A binder at this site must cover a charged surface with little hydrophobic area to grip. Glutamates line a helical face, interspersed with small nonpolar patches, while an acidic loop and a lysine lie nearby. The target is a flavodoxin-like domain-containing protein from Actinomycetota, and the binder is a nanobody. Every structure and outcome here is computed; none has been measured.

Target sequence: MKGMVVYKSWWGSCKRIAEAIAEGLMETGHEVRLVAVEEAGKPDPSLDFVVIGAATRWPGAWPKIKRYAKRFTKKSFAGKPFATFSTGGSVNTDEPLTQASEVLYELLEARGLVALAPPFKAAIEGYKPPGKGEDRGTLPDSELTRAREFGRELGRKLSIGKPYST

Starting nanobody: QVKLQQSGGGLVQPGGSLRLSCAASESIREILRMGWYRQAPGNQRELVATIGLSGKIRYADSVKGRFTISRDNAKNTVYLQMNNLEPGDTAVYYCNLLAEIEEGYYLNYWGQGTQVTVSS

Numbering runs sequentially along each chain and follows no antibody scheme. In the starting model, binder R33 pairs with target E102 and E106, and R58 with E109. Binder L32 lies on target V103, E106 and L107, while CDR3 reaches target P59, G60, W62, K66 and T98. Each mutant is compared with the parent, the best design up to that point.

N108Q, in CDR3, ranks lower than the parent. Binder N108 hydrogen-bonds to target T98, including through the backbone, whereas the mutant has no reliable pose. The longer amide may fit poorly in this form of the loop.

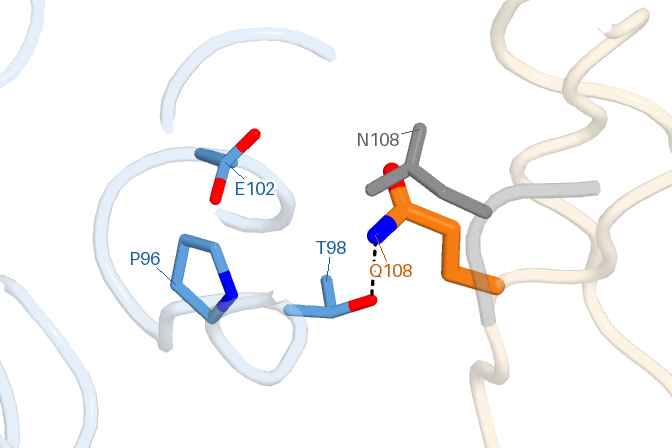
N108Q beside target P96, T98 and E102, with the old side chain gray, the new one orange and target residues blue. The close-ups each come from a single predicted structure, whose polar contacts are dashed; the text counts only contacts that most of the models share.

E30R, in CDR1, ranks higher and is carried forward. The glutamate has no steady partner, and the arginine only grazes target L107. Binder R58 gains hydrogen bonds to the backbone of target Y164 and S165, although L32 leaves target L107 and R33 loses its salt bridge to E106. Reversing a negative charge near an acidic face plausibly helps.

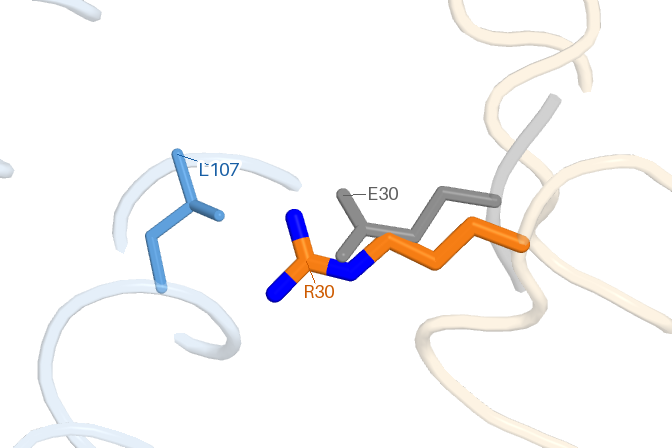
E30R with target L107.

On the new parent, N108Q again ranks lower. The asparagine's bonds to target T98 give way to an uncertain pose, so R30 does not compensate for the longer side chain.

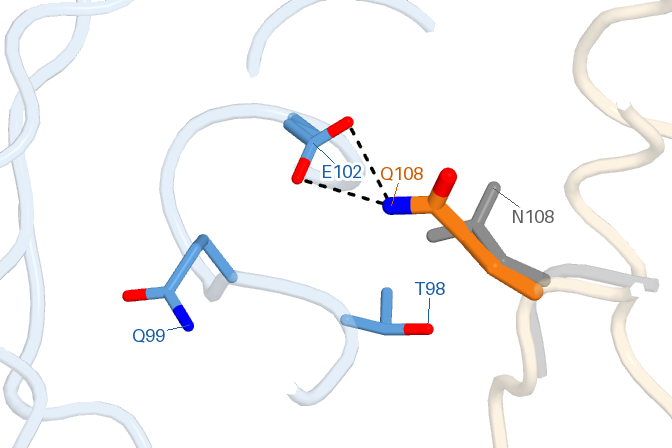
N108Q with target T98, Q99 and E102.

Combining L53D in CDR2 with G104R in CDR3 gives a mutant that ranks far lower. In the parent, L53 rests on target A110 and G104 brushes G60, A61 and K66; the mutant cannot be placed with confidence. Aspartate near the acidic helix and arginine near K66 could each cause repulsion, and their effects are not separable.

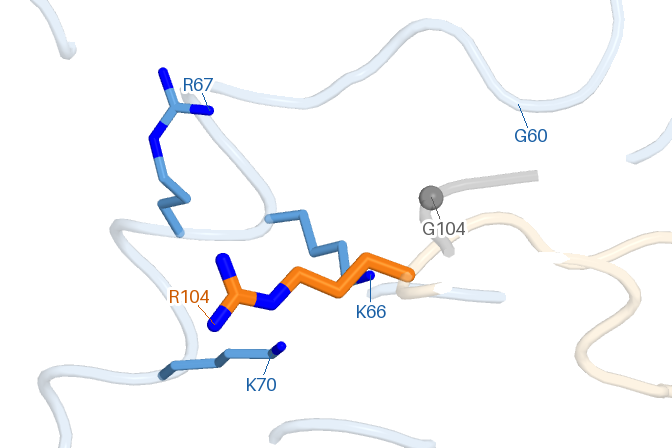
G104R, overlaid on the parent's pose, with target G60, K66, R67 and K70.

Y105N also ranks far lower. This CDR3 tyrosine lies against target P59 and G60, and no dependable pose emerges without it. A small amide probably cannot replace the ring's broad surface.

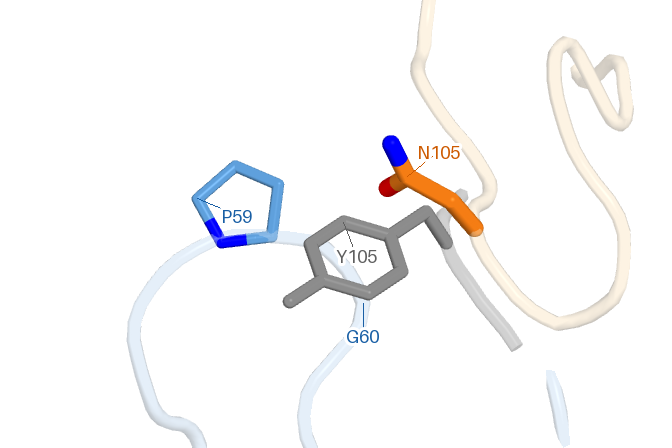
Y105N, overlaid on the parent's pose, with target P59 and G60.

With S54T, in CDR2, the design ranks far lower. The serine only skims target E109 and A110, yet threonine leaves the pose unresolved. Such light contacts do not explain the size of the loss, though a branched side chain may crowd the turn.

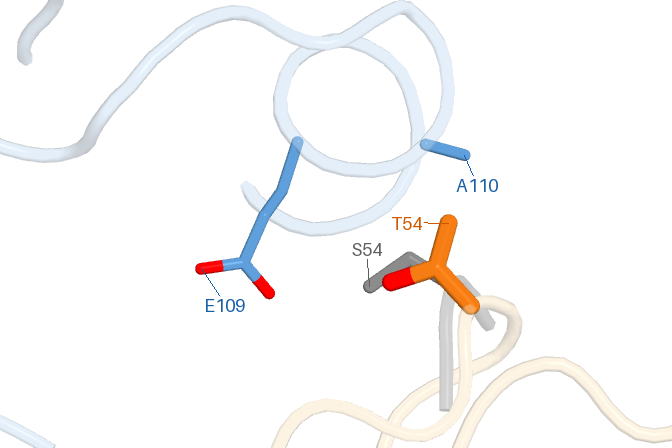
S54T, overlaid on the parent's pose, with target E109 and A110.

G52K ranks far lower as well. The CDR2 glycine sits at the edge of target E106, and the lysine mutant finds no convincing pose. Its charge suits the helix, so the likelier problem is lack of room or a backbone that needs glycine.

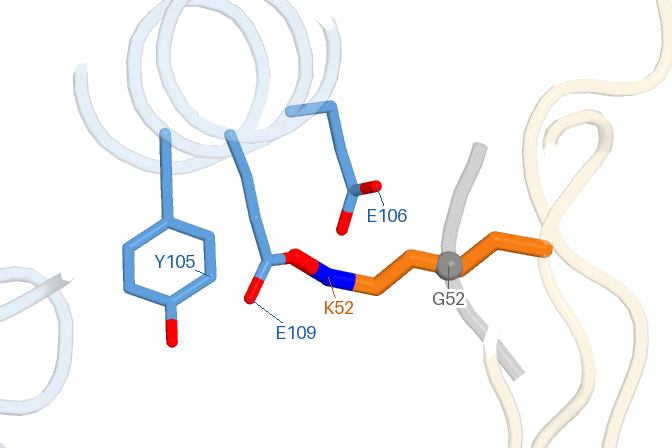
G52K with target Y105, E106 and E109.

The Y105S mutant ranks far lower, with no trustworthy pose. Like asparagine, serine removes the ring that covers target P59 and G60, suggesting that a hydroxyl alone is insufficient in this parent.

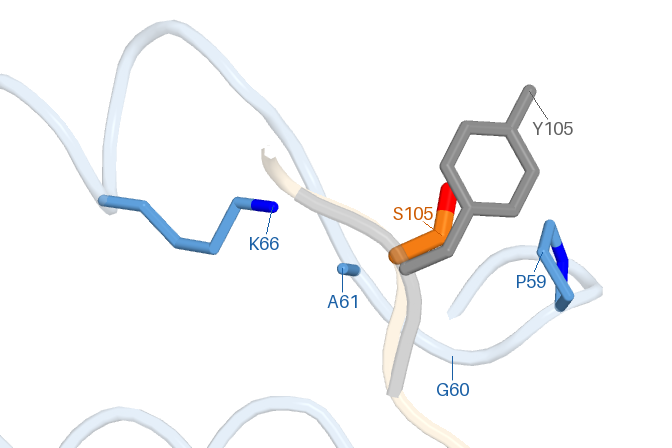
Y105S with target P59, G60, A61 and K66.

R58K, in CDR2, ranks lower. The arginine forms a salt bridge with target E109, hydrogen-bonds to target Y105 and the backbone of Y164 and S165, and packs against Y164. The lysine mutant's pose is uncertain. Lysine keeps the charge but presumably cannot serve all these partners as a flat guanidinium group does.

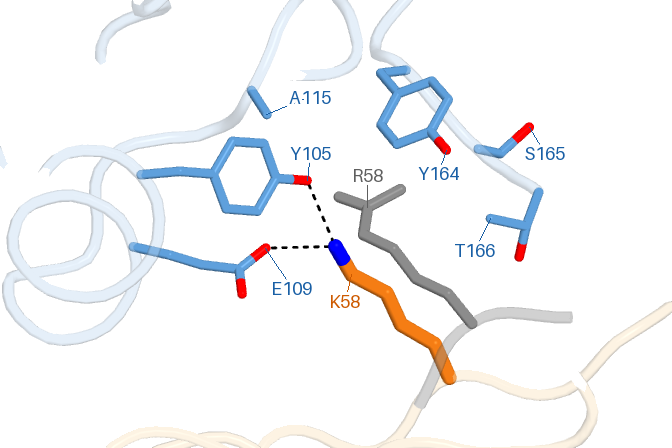
R58K with target Y105, E109, A115, Y164, S165 and T166.

The neighboring substitution I57K ranks higher and joins the parent. The isoleucine lightly touches target T166, and the lysine has no steady contact. The gains are in the framework, where R45 meets target D94 and pairs with E95, and W110 settles against E95. Any benefit is probably indirect, perhaps through added positive charge.

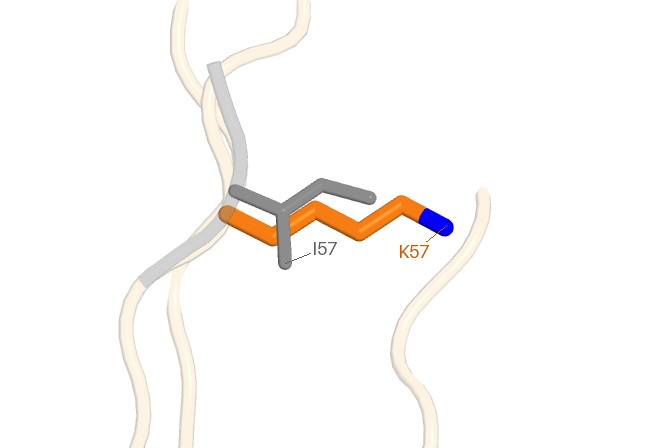
I57K, with no target residue close enough to be drawn.

Together, L107P and N108Q rank far higher, and both are kept. Binder L107 grazes target P59 and T98, the proline only T98, while Q108 bonds to target E102 in place of the asparagine's bonds to T98. In CDR2, L53 gains packing and a backbone hydrogen bond with target E106, and S54 packs against E109. Binder R45 loses the acidic loop, and L98 leaves target E102. Since N108Q alone ranks lower in earlier parents, proline may shape CDR3 so that glutamine fits.

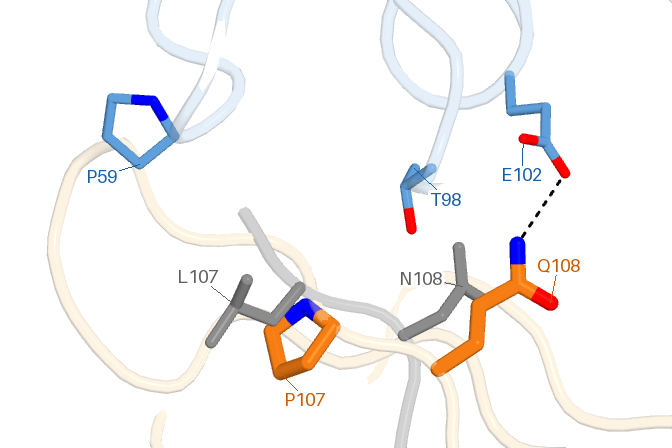
L107P and N108Q with target P59, T98 and E102.

G104D ranks higher and is retained. Where glycine only brushes target P59, G60, A61 and K66, aspartate forms a salt bridge with K66, a pairing that binder E103 gives up. Binder Q108 loses its bond to E102, but Q39 bonds to target D94 and R45 returns to D94 and E95. An acid here appears well placed for the lysine.

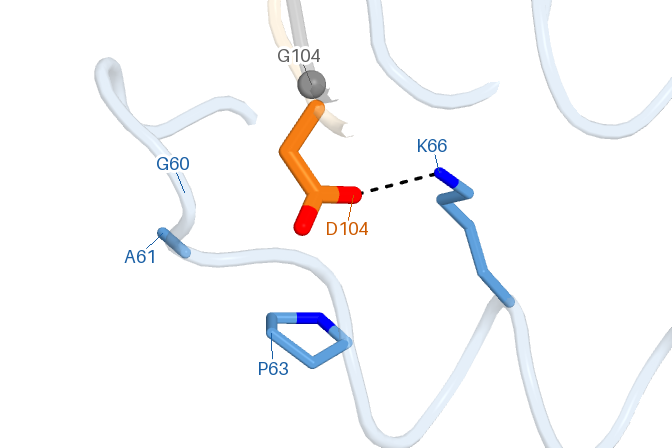
G104D with target G60, A61, P63 and K66.

S54Y ranks far lower. The serine now hydrogen-bonds to target E109 and packs against it, whereas tyrosine lies on A110. Binder L32 loses target V103, and Q39 and R45 lose contacts with D94, despite gains at R33 and Q108. The bulky ring may shift the whole nanobody.

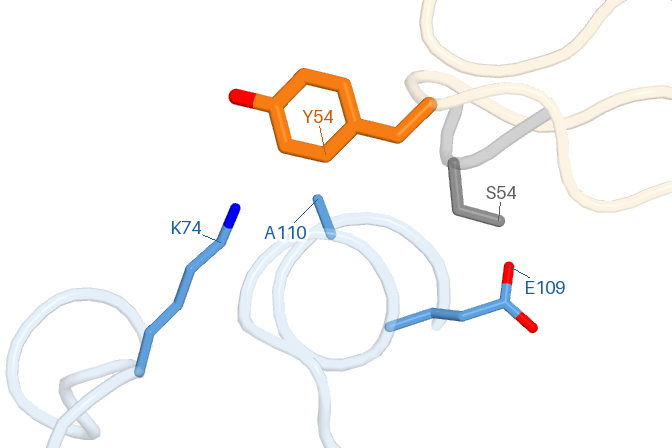
S54Y with target K74, E109 and A110.

Shortening the adjacent residue by L53V gives a mutant that ranks lower. Leucine packs against target E106 and A110 and makes a backbone hydrogen bond with E106; valine hardly reaches either. Binder S54 also loses E109, and new packing by R33, R45 and Y106 does not make up the difference. Leucine's length seems to seat CDR2 on the helix.

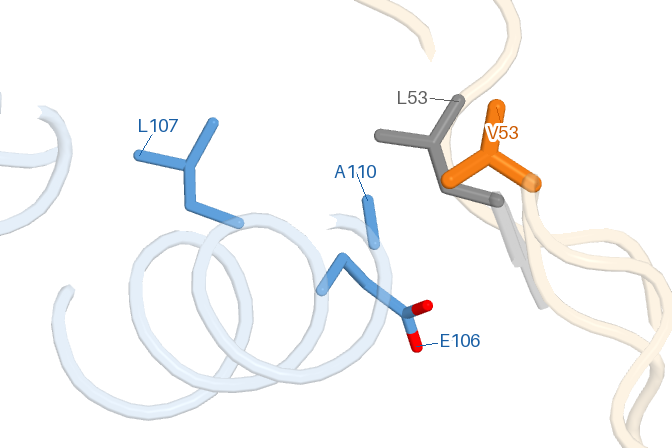
L53V with target E106, L107 and A110.

The pair S54R and Y105L ranks far lower. R54 trades the serine's bond to target E109 for packing on A110 and a bond to its backbone, but approaches the like charge of K74. Binder Y105 has no steady contact in this parent, and leucine just grazes target P59. Binder Q39 and R45 lose the acidic loop. Either substitution could be responsible, although the result matches the other enlargements of S54.

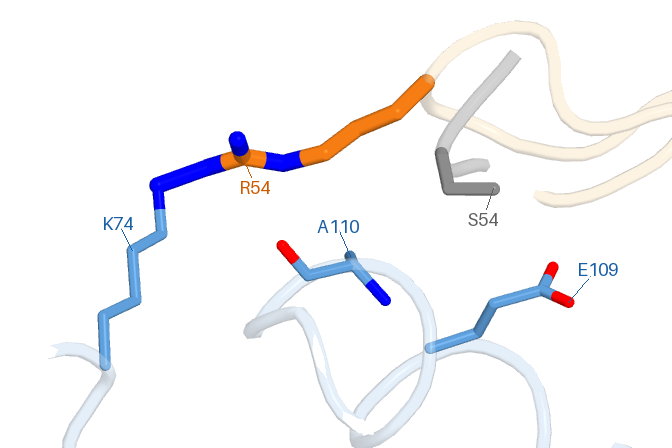
S54R with target K74, E109 and A110.

Reverting the proline, P107L, ranks far lower. Both residues touch target T98 only lightly, and leucine also brushes P59. Binder L53 loses its hold on E106 and S54 its bond to E109, even as R33 and L98 gain packing. This isolates the proline as important alongside Q108, probably through loop shape rather than direct contact.

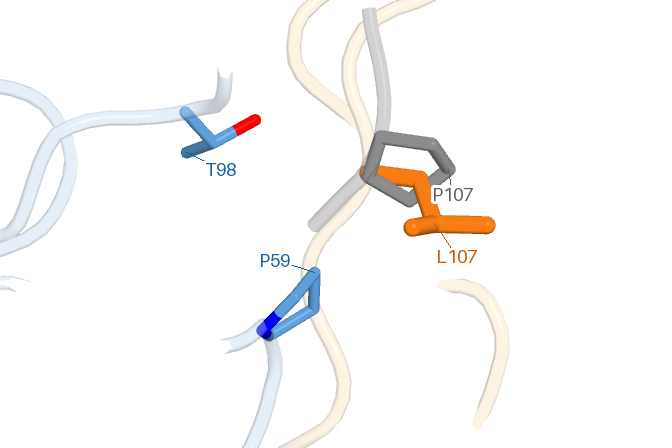
P107L with target P59 and T98.

K57R ranks about level with the parent, which keeps its lysine. The lysine at most grazes target T166 and the arginine has no steady partner, consistent with a position where either positive residue serves.

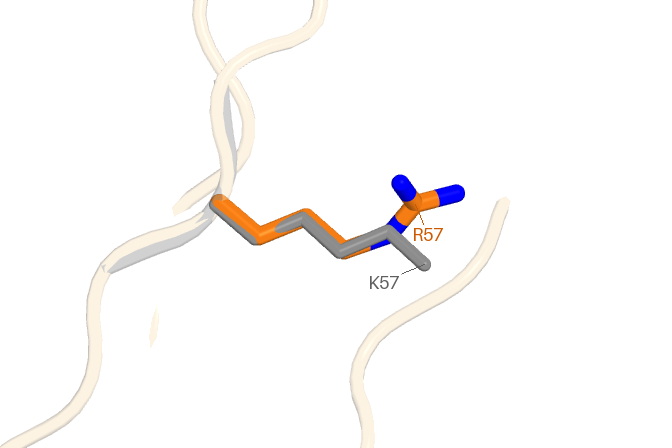
K57R, with no target residue near enough to be drawn.

The best design carries E30R, I57K, G104D, L107P and N108Q. It ranks far higher than the start, and its interface is predicted with confidence.

Final nanobody: QVKLQQSGGGLVQPGGSLRLSCAASESIRRILRMGWYRQAPGNQRELVATIGLSGKKRYADSVKGRFTISRDNAKNTVYLQMNNLEPGDTAVYYCNLLAEIEEDYYPQYWGQGTQVTVSS

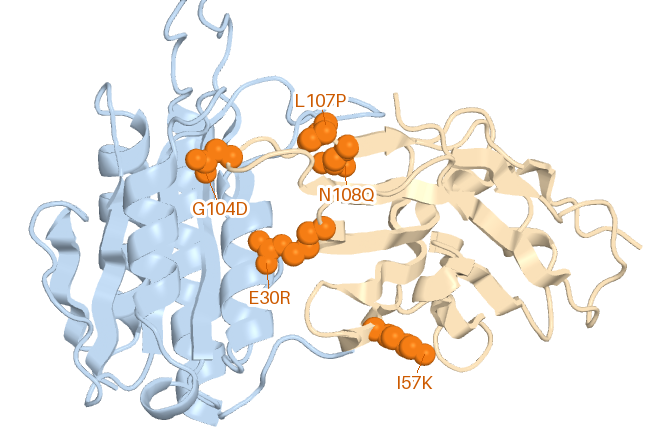
The final complex, with the target pale blue, the binder pale orange and the side chains that differ from the start as orange spheres.

The predictions favor a binder that meets the target's acidic helix with arginines, R33 at E102 and R58 at E109, where it also reaches the target's C-terminal backbone. Close packing on that helix comes from binder L32 and from a CDR2 with glycine at 52, leucine at 53 and a small serine at 54 that bonds to E109. In CDR3, the models favor an acid at 104 for target K66, and P107 together with Q108, which bonds to target T98 in the final model. Binder Y106, never varied, contacts target K66, T98 and V103, while framework Q39, R45 and W110 cover target D94 and E95. Positive residues are preferred at binder positions 30 and 57, despite little direct contact.

The predictions disfavor bulk at binder positions 52 and 54, a shorter side chain at 53, lysine at 58, small polar replacements for Y105, and Q108 without the preceding proline. Added charge appears useful only where it has room and avoids like charges on the target.